The binder covers a long helical stretch of the target, where alanines, valines, a methionine and two neighboring tyrosines lie among charged side chains. The target is an RNA polymerase sigma factor 70 region 4 type 2 domain-containing protein from Actinomycetaceae, and the sequence used may represent a single domain of it.

Target sequence: MVTKKQRAKLDPAVIAEKLRAAHAMRVEADRVTKYYVEEAVRAGMSWSDIGRCLEVTKQSAHRKYAAGLPRDLRNPS

The binder is an 83-residue minibinder that meets this surface with its second and third helices and the loop between them.

Starting design: SSEYVRRALELLRELLEVPDSDIEEIKDYIMEIFKLLAKVIEESDSISDLREAYEIIQELKGKLSRGLRAHRERLAAEAEEGQ

Folding the sequences together gives this model.
């Protein structure tokens, strides 16, 4: 019997289901990440620190997350 | 592969018993379930298992949404008390 792993890696239907599941999981993981970014800002972490944790620049982290912060956390001065 | 799905379902059942107000425990369960679902996605060739993983994620989405709402309501109440 041909191993299911060889056949599945070439099967577009299996790949499609993997993409759907992986995308859904990434969306939920992003929501958890956003929660921790909010907590990091609340704890006084800089956008440089946050960017370092996320492996992106501080500018990228700020661009992605700052608009979604609760109003009292935006532009804390 | 089916073993990872079964374990993820067991953790999901436990998670659904956690109060929505306990965002920290909700997140802990979600992270553990993600580890199992990543194994399913990586290792399984079964459309049935992969669809079940997707359905588990939809259940996590619902629970996380309720937990985040409860958490934000608590933080908003705390911010008003601090004013």
């Amino acid at each position: 019997m041909v191993t299911k792993k060889q056949r599945a890696k070439l099967d577009p239907a299996v790949i499609a289901e993997k993409l759907r599941a992986a995308h859904a999981m990434r969306v939920e993981a992003d929501r958890v990440t956003k929660y921790y970014v909010e907590e990091a800002v609340r704890a006084g972490m800089s956008w440089s620190d946050i960017g370092r944790c996320l492996e992106v620049t501080k500018q990228s982290a700020h661009r992605k997350y700052a608009a979604g912060l609760p109003r009292d956390l935006r532009n804390p001065s | 592969s089916s073993e990872y799905v079964r374990r993820a379902l067991e953790l999901l059942r436990e998670l659904l018993e956690v109060p929505d107000s306990d965002i920290e425990e909700i997140k802990d369960y979600i992270m553990e379930i993600f580890k199992l679902l990543a194994k399913v996605i990586e290792e399984s060739d079964s459309i049935s298992d992969l669809r079940e993983a997707y359905e588990i994620i939809q259940e996590l989405k619902g629970k996380l949404s309720r937990g985040l709402r409860a958490h934000r309501e608590r933080l908003a109440a705390e911010a008003e008390e601090g004013q």

All structures here are predicted, and every outcome is computed from the modelled interface rather than measured. Each round tests a mutation in the parent sequence, meaning the best design up to that point.

His71Trp, in the binder's third helix, ranks higher than the starting design. The histidine rests against target Tyr35 alone, whereas the larger indole also lies against target Glu38 and Glu39 and hydrogen-bonds to Glu39. Nearby, binder Leu75 comes into contact with target Arg42. The broader coverage probably outweighs any repulsion as binder Arg72 approaches that same arginine. Trp71 is carried forward.

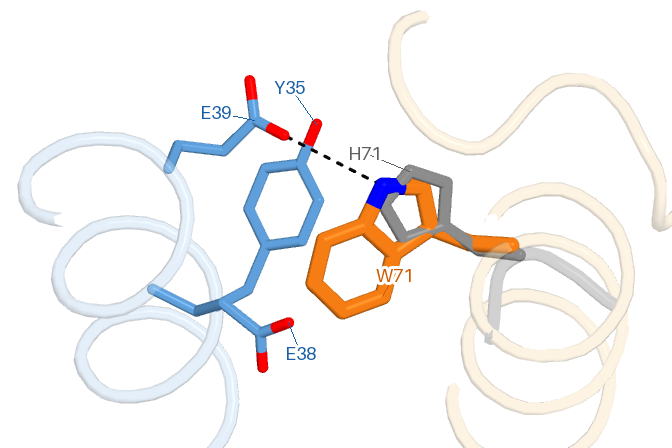
His71Trp beside target Tyr35, Glu38 and Glu39, with the old side chain in gray, the new one in orange and target residues in blue. Only one of the repeated predictions is pictured each time, with dashes for its possible hydrogen bonds; the text counts only contacts that most of the models share.

Leu36Asn, in the second helix, is strongly disfavored by the calculation. Binder Leu36 has no persistent contact with the target, yet the variant cannot be placed on the target with confidence. Direct contacts do not explain this. The leucine may support the binder's own fold, a role poorly suited to a polar residue with low helix propensity.

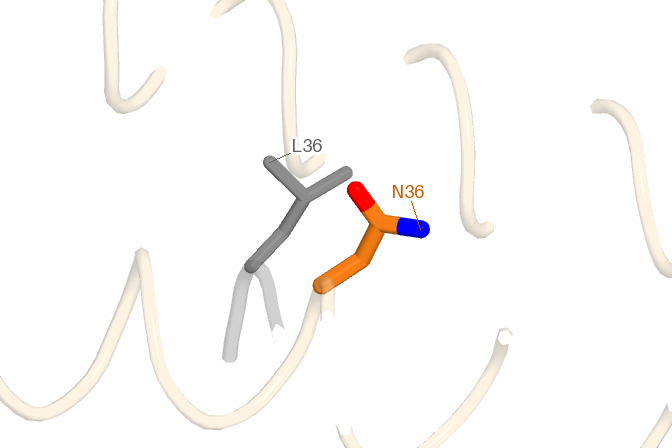
Leu36Asn, with the variant superimposed on the parent's pose and no target residue near enough to be drawn.

With Lys61Leu, in the third helix, computed binding goes down sharply. The lysine lies against target Glu28, while the leucine variant yields no reliable binding arrangement. A positive, flexible side chain plausibly suits this acidic neighbor better than a branched hydrocarbon, although no salt bridge is modelled there. Lys61 stays.

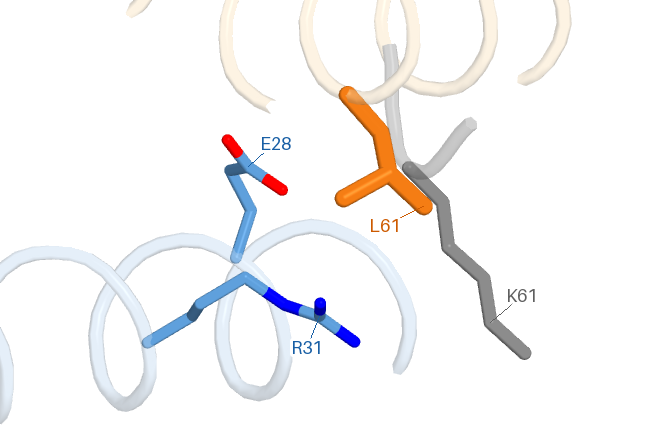
Lys61Leu, shown with target Glu28 and Arg31.

Lys27Ile, in the second helix, is predicted to stabilize the complex. The lysine contacts target Tyr35 and Tyr36 and hydrogen-bonds to the latter. Isoleucine gives up that bond but keeps both tyrosines and adds target Val32, while binder Glu24 now touches and hydrogen-bonds to target Tyr36. A nonpolar side chain seems to fit this patch better, with a neighbor taking over the polar role. Ile27 joins Trp71 in the parent sequence.

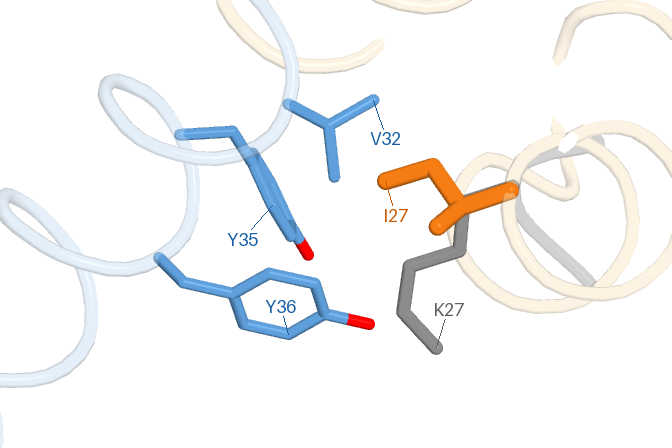
Lys27Ile, shown with target Val32, Tyr35 and Tyr36.

Asp45Asn, in the connecting loop, leaves computed binding essentially unchanged. The aspartate only grazes target Val14, whereas the neutral amide settles against it and forms a hydrogen bond with target Lys18. Removing a negative charge near that lysine may offset the closer contact. The mutation is not retained.

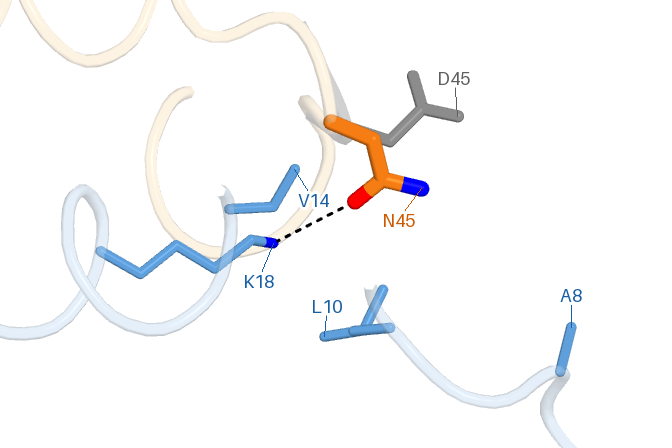
Asp45Asn, shown with target Ala8, Leu10, Val14 and Lys18.

Glu24Leu, in the second helix, underperforms the parent sequence in silico. The glutamate hydrogen-bonds to target Tyr35 and Tyr36 and leans on Tyr36, while leucine merely touches Tyr35. Losing the hydrogen bonds apparently costs more than is gained by removing a negative charge near target Glu39. Tyrosine offers a polar hydroxyl as well as a ring, and the parent keeps the glutamate that can pair with it.

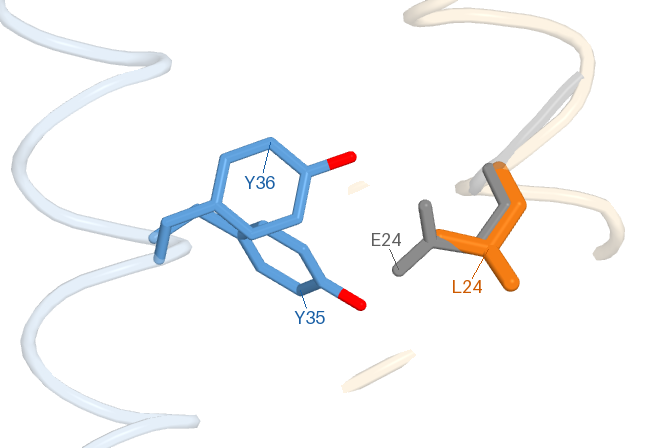
Glu24Leu, shown with target Tyr35 and Tyr36.

Ile47Trp, near the start of the third helix, ranks lower and is discarded. Isoleucine fits against target Ala13, Val14 and Glu17, but tryptophan retains only Glu17, and binder Arg51 also loses its packing against that glutamate. The indole is probably too bulky to sit against the small side chains here.

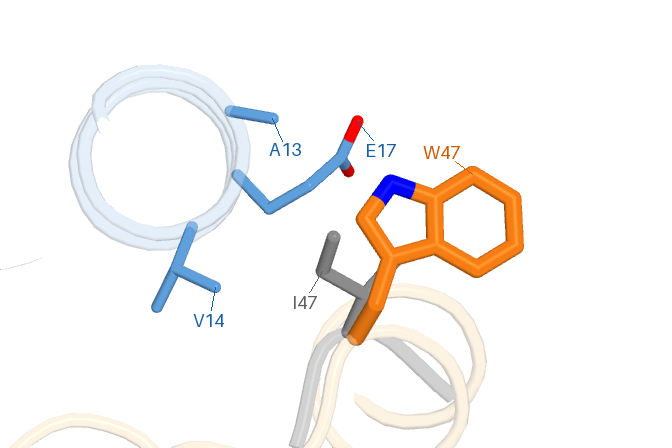
Ile47Trp, shown with target Ala13, Val14 and Glu17.

Ser65Asp, farther along the same helix, is neither favored nor disfavored by the calculation. The serine's hydrogen bond to target Arg31 becomes a salt bridge, but binder Lys61 now lies close to that arginine's positive charge. This repulsion, or the cost of desolvating a carboxylate, may cancel the benefit. Ser65 remains.

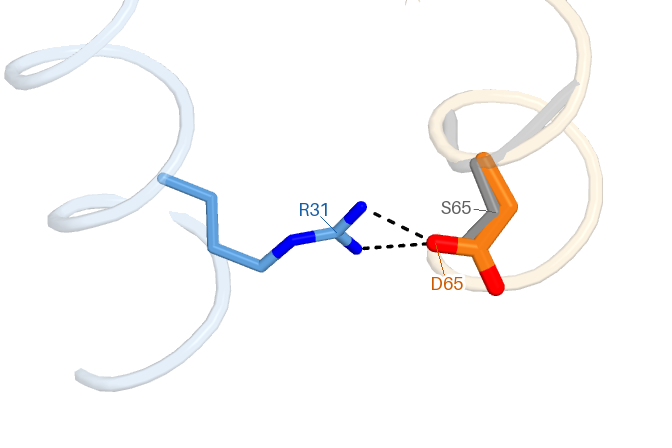
Ser65Asp, shown with target Arg31.

Arg51Asn, also in the third helix, ranks about level with the parent sequence. Arginine lies along target Glu17 and forms a salt bridge with it, whereas asparagine hydrogen-bonds to target Arg20 instead. One polar interaction appears able to replace the other, and the parent keeps its arginine.

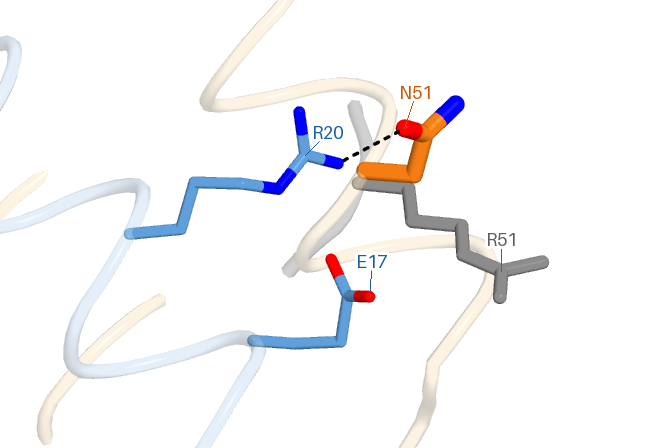
Arg51Asn, shown with target Glu17 and Arg20.

Computed binding holds steady with Asp49Glu, which is not adopted. Neither side chain at this third-helix position makes lasting contact with the target. The result is consistent with a mutation that preserves the charge and adds only a methylene group outside the interface.

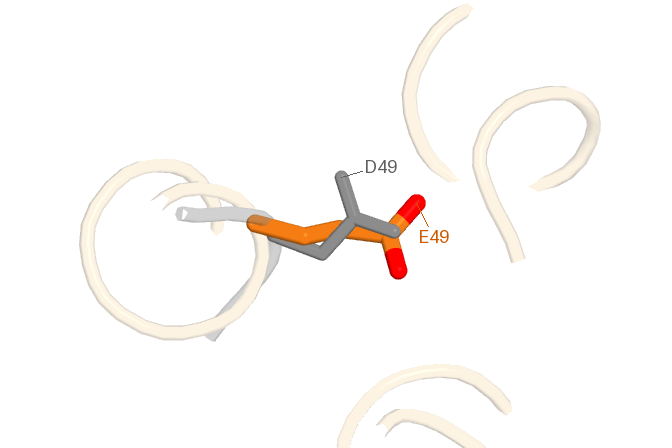
Asp49Glu, with no target residue near enough to be drawn.

Tyr54Val, in the third helix, is predicted to destabilize the complex. The tyrosine spans target Arg20 and Ala24, while valine keeps Arg20 and exchanges Ala24 for Ala21. A small branched side chain likely covers less of this surface than a flat ring, which can lie along an arginine. Tyr54 is kept.

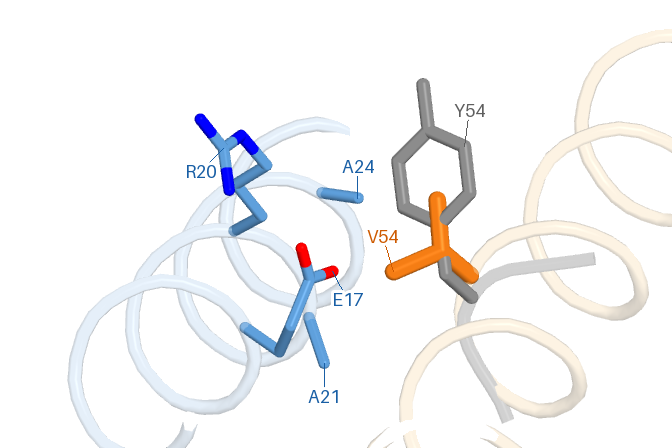
Tyr54Val, shown with target Glu17, Arg20, Ala21 and Ala24.

Ile57Val, one helical turn farther on, performs much like the parent sequence in silico. Isoleucine touches target Ala21, Ala24 and Met25, and the shorter valine no longer reaches Ala21. Binder Leu37 gains contact with target Met25, which may make up for the missing carbon. The parent is unchanged.

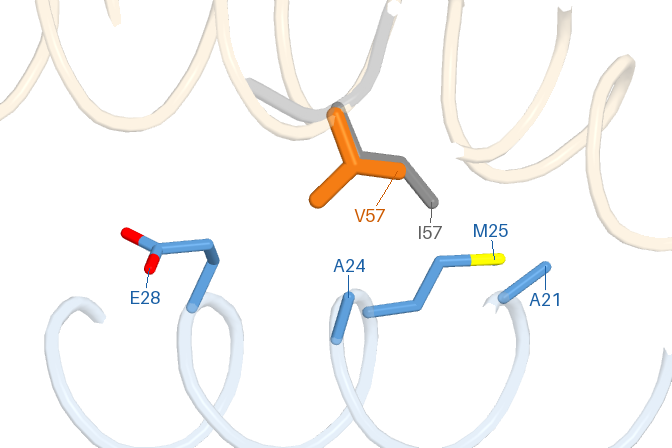
Ile57Val, shown with target Ala21, Ala24, Met25 and Glu28.

Leu64Val, in the third helix, is disfavored by the calculation and is dropped. Both side chains rest against target Arg31, so the contacts alone do not account for the difference. Valine's shorter reach and weaker helix propensity are possible causes.

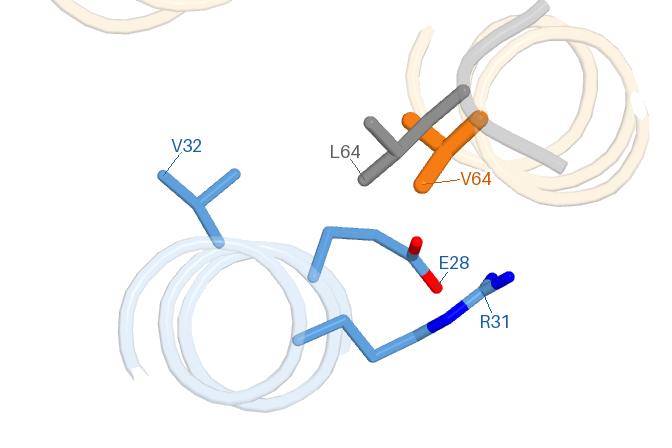
Leu64Val, shown with target Glu28, Arg31 and Val32.

Ile41Met, near the end of the second helix, has no clear effect on computed binding. Isoleucine sits against target Lys18, Ala21 and Ala22, while methionine keeps the alanines and trades Lys18 for Met25. The backbone hydrogen bond to target Lys18 persists. Packing seems to be redistributed without net gain, and Ile41 stays.

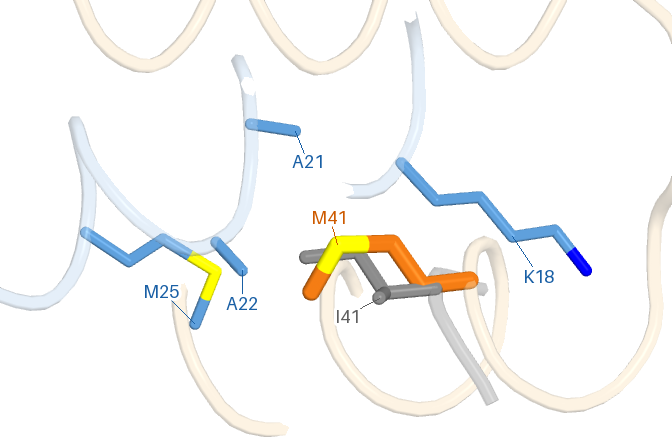
Ile41Met, shown with target Lys18, Ala21, Ala22 and Met25.

Arg72Lys, in the third helix, ranks about the same as the parent sequence and is not carried forward. Either residue forms a salt bridge with target Glu38. Lysine avoids the close approach to target Arg42, but binder Arg51 now sits near target Arg20. With the salt bridge preserved, one like-charge pairing may simply have replaced another.

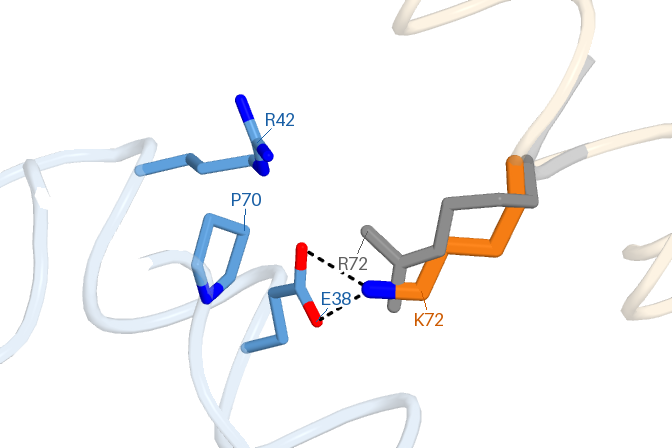
Arg72Lys, shown with target Glu38, Arg42 and Pro70.

Ile41Val is predicted to leave the stability of the complex about where it was. Valine retains the packing and backbone hydrogen bond with target Lys18 but loses target Ala21 and Ala22, while binder Leu37 picks up target Met25. Together with the methionine variant, this suggests that the position accepts aliphatic side chains of several sizes, all of which preserve the backbone bond. The parent keeps isoleucine.

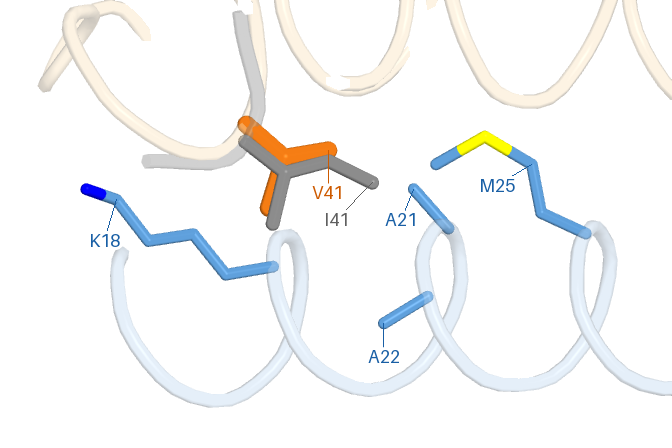
Ile41Val, shown with target Lys18, Ala21, Ala22 and Met25.

The best design overall is His71Trp/Lys27Ile, which ranks far higher than the starting design and has a confidently predicted interface.

Final design: SSEYVRRALELLRELLEVPDSDIEEIIDYIMEIFKLLAKVIEESDSISDLREAYEIIQELKGKLSRGLRAWRERLAAEAEEGQ

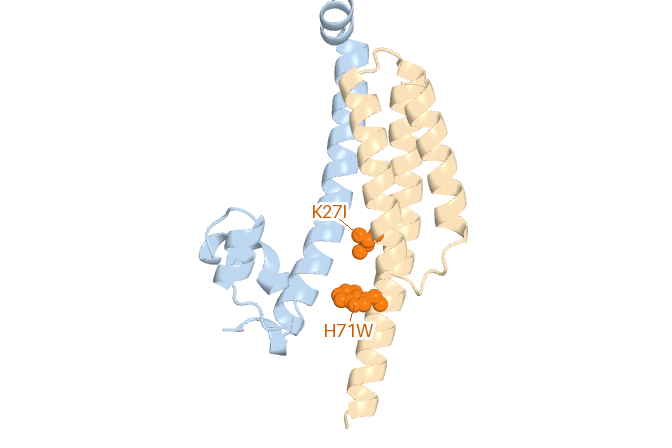
The whole final complex, with the target in pale blue, the binder in pale orange and the side chains introduced by His71Trp/Lys27Ile as orange spheres.

On this target, the predictions favor a binder that surrounds the tyrosine pair with both nonpolar and hydrogen-bonding groups. Binder position 27 does better with isoleucine against target Val32, Tyr35 and Tyr36, and position 71 with a tryptophan that extends from target Tyr35 to Glu38 and Glu39. At binder position 24, a glutamate that bonds to the tyrosines is preferred over leucine. Along the rest of the third helix, the calculation favors isoleucine at 47 against target Ala13 and Val14, tyrosine at 54 over target Arg20 and Ala24, lysine at 61 beside target Glu28, and leucine at 64 against target Arg31. Binder Phe34, Leu50 and Leu68 also contribute modelled contacts, but their preferences are untested.

The predictions tolerate modest changes in aliphatic size at binder positions 41 and 57, as well as the polar exchanges tried at 45, 49, 51, 65 and 72, where even a new hydrogen bond or salt bridge brings no clear gain. They argue against a bulky ring at 47, shortening 54 or 64 to valine, replacing the charged residues at 24 or 61 with leucine, and putting asparagine in place of binder Leu36, which appears to matter despite lying outside the interface.